Q: What surface of the target, a bacterial DUF302 domain-containing protein, does this minibinder cover?

A: Its two helices lie across a stretch of β-strand with exposed backbone, along with the neighboring helices and a loop. Much of that surface is hydrophobic, with charged side chains around it.

Q: Here is the target: MAYLINDFGVNMDYGYQKVVDLSYEKVNEKIRVSLMQEGFGIITEIDVKKTFKEKLNIDYDSFQILGACNPTLAKEALDLEREVAMFLPCNVIFWKNKDGSVTISAIDAVKQISLTDNKELYKLGKKVNKSLINAIDSI

And here is the 65-residue starting binder: DSSSFDLELFREVIKEMQEAKERLLERARKAGFSGPYFDVAVEFVKQEFESENAFLKNLEEAQKQ

Predicted complex (target, then binder):
Amino acid sequence: MAYLINDFGVNMDYGYQKVVDLSYEKVNEKIRVSLMQEGFGIITEIDVKKTFKEKLNIDYDSFQILGACNPTLAKEALDLEREVAMFLPCNVIFWKNKDGSVTISAIDAVKQISLTDNKELYKLGKKVNKSLINAIDSI
Amino acid sequence: DSSSFDLELFREVIKEMQEAKERLLERARKAGFSGPYFDVAVEFVKQEFESENAFLKNLEEAQKQ
Repeated sequence: MAYLINDFGVNMDYGYQKVVDLSYEKVNEKIRVSLMQEGFGIITEIDVKKTFKEKLNIDYDSFQILGACNPTLAKEALDLEREVAMFLPCNVIFWKNKDGSVTISAIDAVKQISLTDNKELYKLGKKVNKSLINAIDSI
Repeated sequence: DSSSFDLELFREVIKEMQEAKERLLERARKAGFSGPYFDVAVEFVKQEFESENAFLKNLEEAQKQ
């Protein structure tokens, strides 16, 4: 079973993750729609396979990093703690598994902002987490 | 659909994100980070900025329609 991925010795849950039996291309279509329906613009896109080939000459399986941003929530967070800008946008990633399924994972915004020790950000992190989970669960 | 997004709010938050990432990269260089793995990290930041700038341009154009 290729999905013992969160049991590999780190024993750390810093995100929400789902494995789906859909093609990589179908997940790419669906996740963008579901994030937008939750009010998140997809402001960044990083093609890891392309970058590794170009910079390291490494062949890598399909792997995408999306930066999702709800600008209202982002502005509220920045007003509370400007340095949170280093953590934005929220990453939602997906990659093709060897068996052809796709793993989708989103950052746990509450854990990410806990690095600031600014408890006023907690409610915003919870709102972000709820939306990211909803977006992934709809796929 | 993206045409309802607040363009000026996106401009504001993206500017803060880009400035924060530039400060982070400068700190890393001063700390001696270099080499091909660091070059990948720099490339990710470059792709992030290019994508964000394209997003803003596309949103602006969509809202002119």

How do they fit together?

A: Binder helix 1 runs along target P71, K75 and L78 and reaches loop residues L88 and P89. Helix 2 covers the target strand from G41 to I46 and the helix bearing T51, K55 and L56. All structures and outcomes here are computed predictions, plausible but not verified by measurement. Each variant is compared with the template, the best design so far.

Q: What does L9F do to the starting binder?

A: It underperforms badly in silico. Binder L9 rests against target P71, T72 and K75, and with phenylalanine there, no reliable binding pose emerges. The rigid ring may fit this spot poorly.

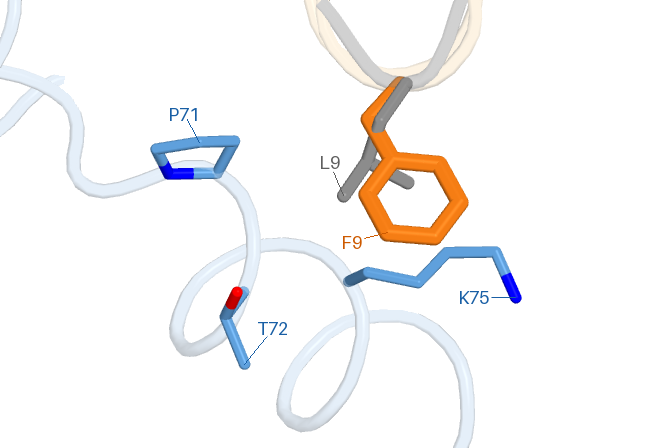
Binder mutation L9F, with the old side chain in gray, the new one in orange, and target P71, T72 and K75 in blue. Here and below, any dashes link polar atoms that lie close in one sampled model; the description keeps to bonds found in a majority of the models.

Q: What about F10Y+M17I?

A: This variant outperforms the start in silico and becomes the template. Binder Y10 keeps the ring's contacts with target I43, C69 and P71 and adds hydrogen bonds to the backbone of G41 and C69. Binder I17 holds target L88 and P89 but lacks methionine's reach to I43 and C69. The new hydroxyl plausibly helps, though the two mutations' effects cannot be separated.

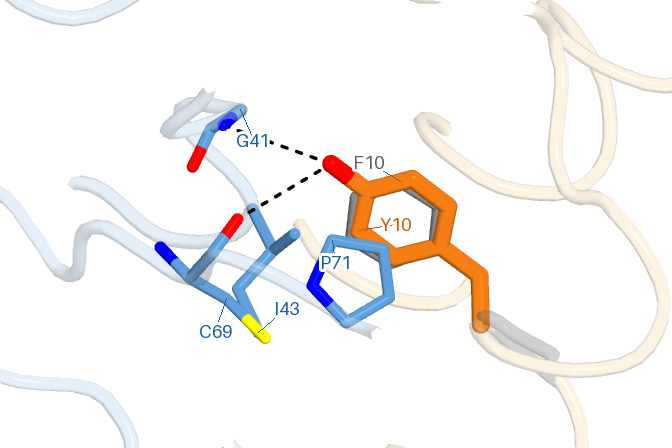
F10Y beside target G41, I43, C69 and P71.

Q: And Y10Q on that template?

A: It underperforms by a wide margin in silico. Glutamine touches only target P71, losing both backbone hydrogen bonds and the packing against I43 and C69. A polar tip is apparently no substitute for a ring that covers the patch and positions a hydroxyl.

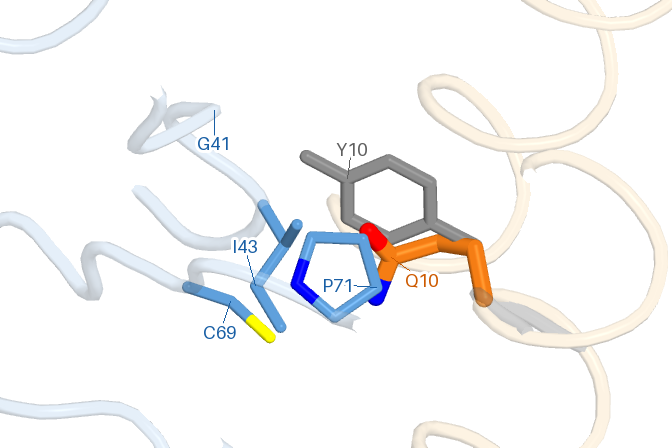
Y10Q with target G41, I43, C69 and P71.

Q: How does F44L+Q47E+S51A fare in helix 2?

A: In silico, it underperforms. Binder F44 lies against target I46 and T51, whereas leucine only grazes T51. Binder E47 gains a salt bridge to target K55 but gives up glutamine's hydrogen bonds to D47 and T51. Alanine cannot make binder S51's bonds to the backbone of target I43 and E45. Any of these losses could be responsible.

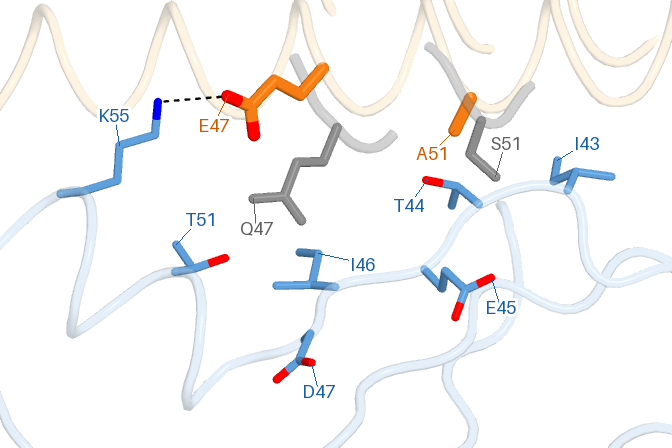
Q47E+S51A near target I43, E45, D47, T51 and K55.

Q: What happens with A62K?

A: It ties with the template in silico and is not carried forward. Neither side chain makes lasting contact with the target from this position near the binder's end.

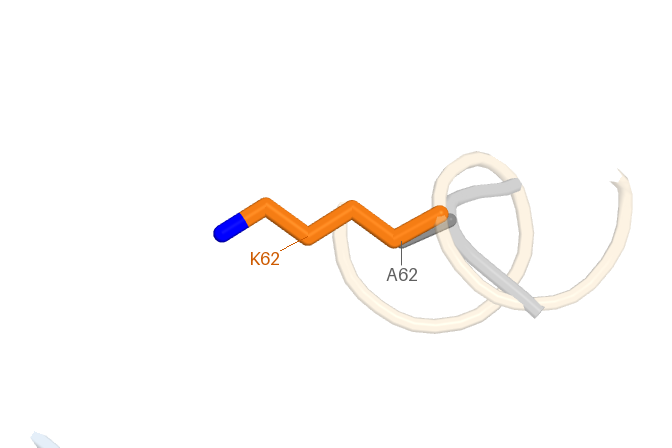
A62K, with no target residue close enough to draw.

Q: And E43D?

A: The result is about level in silico, so the template keeps E43. That glutamate forms a salt bridge with target K55 but sits near the like-charged E54. The shorter aspartate sheds both interactions and hydrogen-bonds to target T51, changes that may cancel out.

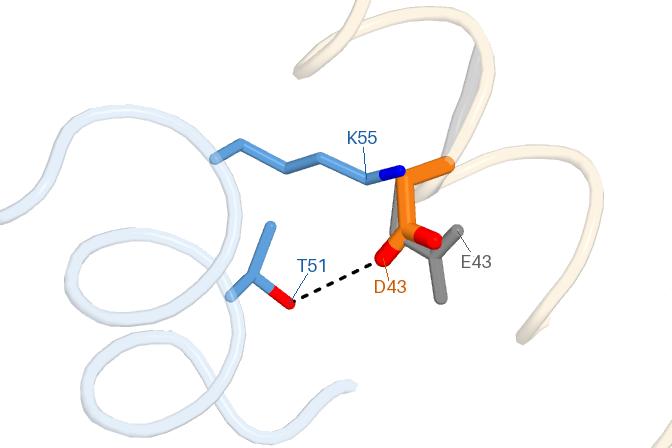
E43D beside target T51 and K55.

Q: What comes of S3L+D6E+E52Y?

A: It outperforms in silico, and all three mutations join the template. Binder positions 3 and 6 have no stable target contact before or after. Y52, like the glutamate it replaces, meets target I43 and T44 and forms a backbone-to-backbone hydrogen bond with I43. The contacts do not explain the gain.

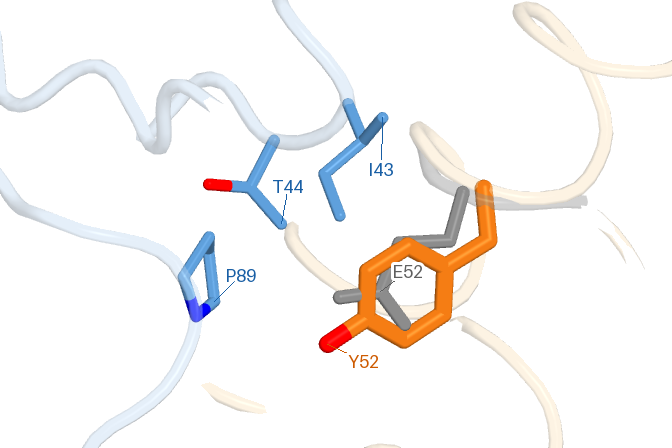
E52Y with target I43, T44 and P89.

Q: How about V13W+V40W?

A: This pair underperforms severely in silico. Binder V13 nestles among target A74, K75 and L78, while binder V40 meets target F52, K55 and L56. With two tryptophans, the binder cannot be placed with confidence. Crowding at either site or both is a reasonable guess.

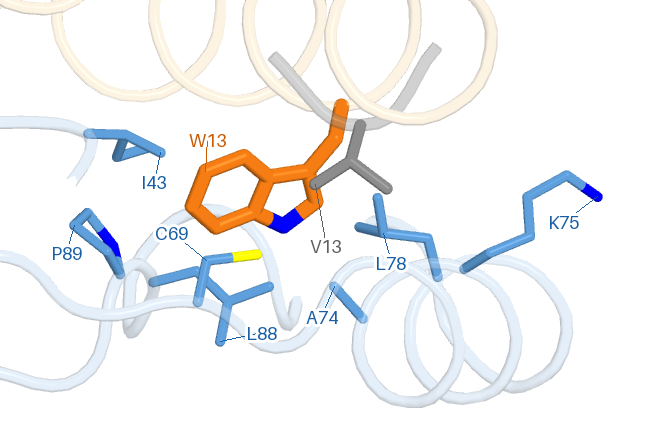
V13W amid target residues including A74, K75, L78 and L88.

Q: And V13A+Q47K?

A: In silico it also underperforms greatly. Binder A13 only brushes target C69, A74 and L78, in place of valine's fuller packing. Binder K47 loses glutamine's hydrogen bonds to target T51 and the D47 backbone, leaving glancing contacts. Both helices seem to lose purchase, so neither mutation takes the blame alone.

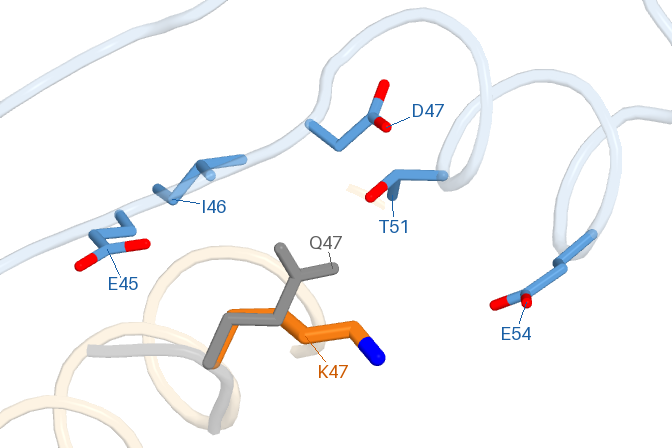
Q47K near target E45, I46, D47, T51 and E54.

Q: What does S51Y do?

A: It underperforms sharply in silico. Tyrosine spreads over target I43, T44 and E45, but serine's hydrogen bond to the E45 backbone disappears. Binder Q47 also loses contact with target I46, and binder F55 with target G41. The ring may wedge helix 2 away from the strand.

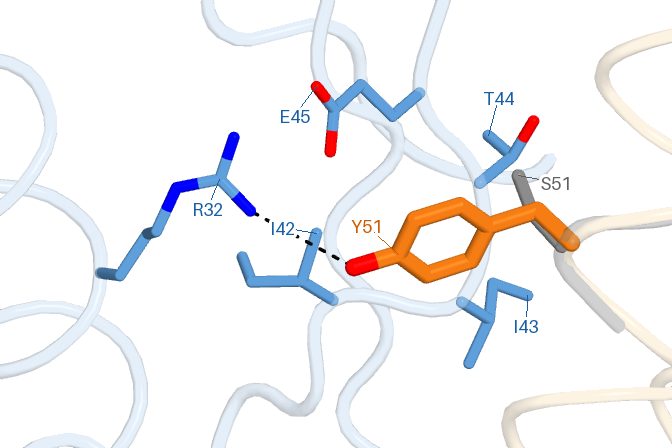
S51Y with target R32, I42, I43, T44 and E45.

Q: What about V13Q+L24A+N58L?

A: The variant heavily underperforms in silico and yields no dependable pose. In the template, binder V13 sits against target A74, K75 and L78, binder L24 touches target M86, and binder N58 has no consistent partner. A polar amide in valine's greasy site is one suspect, but the mutations are confounded.

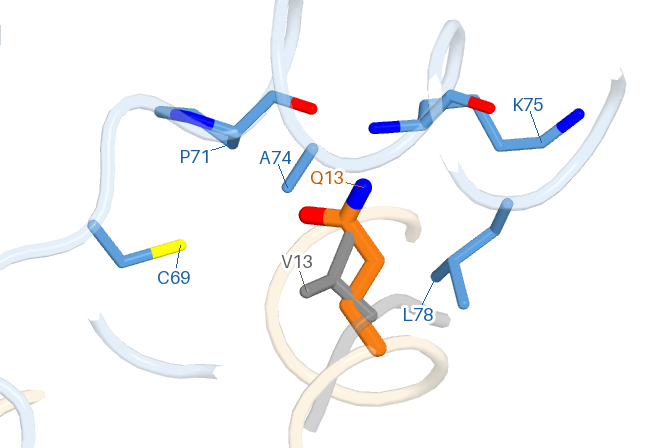
V13Q, laid onto the earlier design's pose, near target C69, P71, A74, K75 and L78.

Q: How does Y10F+I17M compare?

A: Restoring these two starting residues underperforms by a large margin in silico. Binder F10 still covers target I43, C69 and P71 and touches G41, but cannot hydrogen-bond to the backbone. Binder M17 regains target I43, yet that does not rescue the variant. This fits a role for the tyrosine hydroxyl, although isoleucine may matter too.

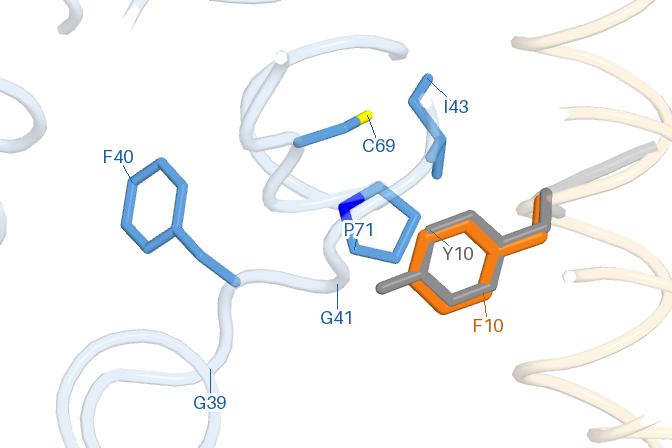
Y10F beside target residues including G41, I43, C69 and P71.

Q: And L9M+I17W?

A: In silico, it underperforms drastically, with no trustworthy placement on the target. Binder L9 normally meets target P71, T72 and K75, and binder I17 meets target L88 and P89. Tryptophan may be too bulky beside that loop, or flexible methionine may replace leucine poorly.

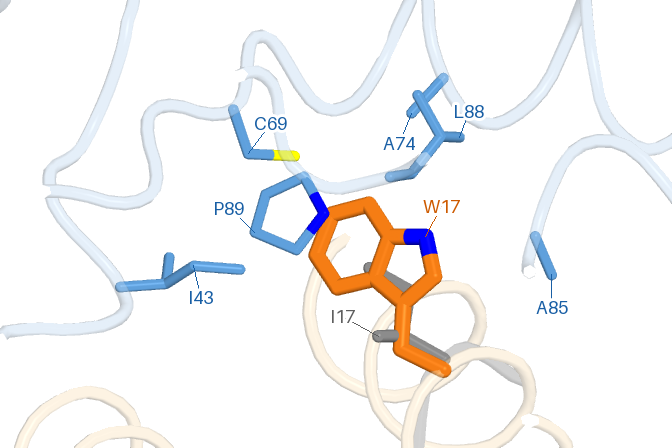
I17W among target I43, C69, A74, A85, L88 and P89.

Q: What is the effect of P36Y?

A: It underperforms the template in silico. Binder P36 only skims target K55 and L56, and tyrosine skims just L56. Such faint contacts explain little; proline may instead help shape the start of helix 2.

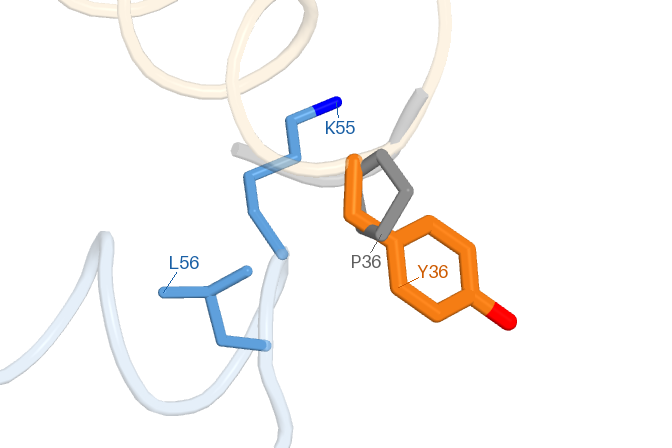
P36Y near target K55 and L56.

Q: And F55N?

A: This one strongly underperforms in silico. Binder F55 lies across target G41, I42 and I43. Asparagine keeps the latter two and adds a hydrogen bond to the I43 backbone, but binder Y52 loses its own backbone bond there. The ring's broad nonpolar face probably helps seat the helix on the strand.

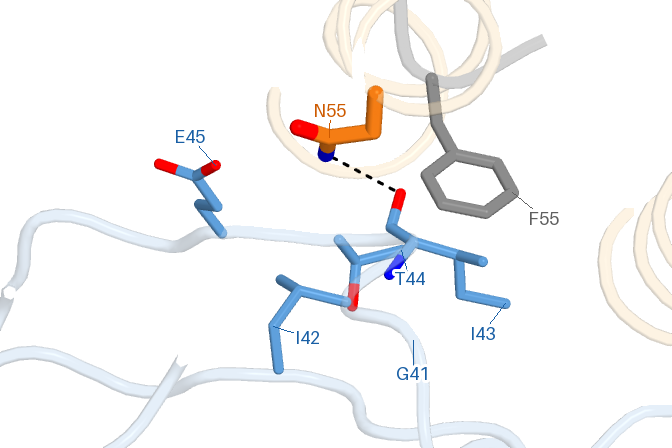
F55N along target G41, I42, I43, T44 and E45.

Q: How does L9K+K21T do?

A: It underperforms in silico, falling far below the template. Binder K9 retains target P71 and hydrogen-bonds to T72, but loses leucine's packing against T72 and K75. Its positive charge may be unwelcome near target K75. Binder T21 gives up only a faint touch on target L88, making position 9 the likelier cause, though it is not isolated.

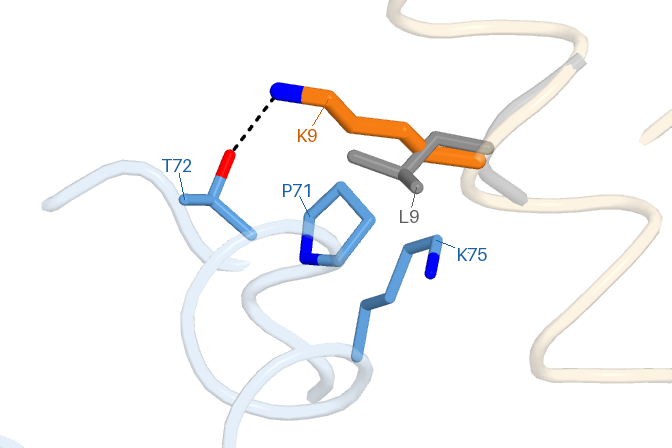
L9K beside target P71, T72 and K75.

Q: What about I14W?

A: It outperforms in silico and becomes the template. Binder I14 contacts only target I43, while tryptophan spans I43 and T44, suggesting room for a broad ring over the strand. Other packing shifts too: binder E16 gains target R82 and binder S51 gains target E45, while binder L24, Q47 and Y52 each lose a contact.

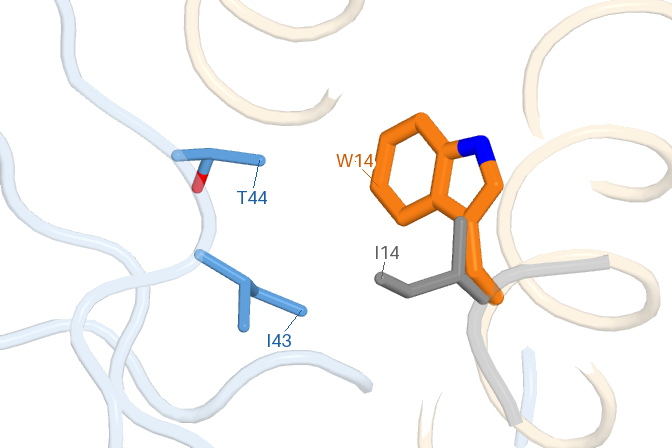
I14W against target I43 and T44.

Q: Which design is best overall?

A: The one carrying S3L+D6E+F10Y+I14W+M17I+E52Y, which far outperforms the start in silico and has a confidently predicted interface. Its sequence is: DSLSFELELYREVWKEIQEAKERLLERARKAGFSGPYFDVAVEFVKQEFESYNAFLKNLEEAQKQ

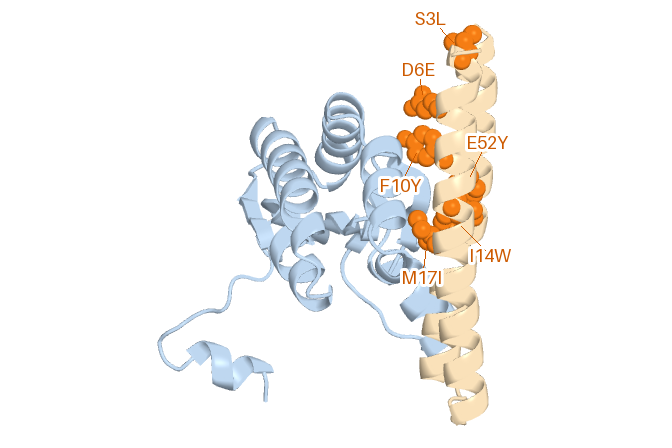
The final complex, with the target in pale blue, the binder in pale orange, and side chains that differ from the start as orange spheres.

Q: What does this target want from a binder?

A: On helix 1, the predictions favor tyrosine at 10, whose ring packs while its hydroxyl reaches the target backbone, and tryptophan at 14 over target I43 and T44. Around them they favor moderately sized aliphatic residues: binder L9, V13 and I17, although 13 and 17 change only alongside other positions.

On helix 2, they favor a small hydrogen-bonding serine at 51 and phenylalanine at 55 against the target strand. Less directly, they support binder V40 and F44 for hydrophobic packing and Q47 for hydrogen bonds, with position 52 keeping its backbone bond to target I43.

The predictions disfavor aromatic rings at binder positions 9, 36 and 51, and amides in place of the rings at 10 and 55. Variants with tryptophan at 13, 17 or 40, or a charge at 9 or 47, also fare poorly. Extra bulk appears useful where the surface has room, and a new polar contact does not reliably repay the loss of existing ones.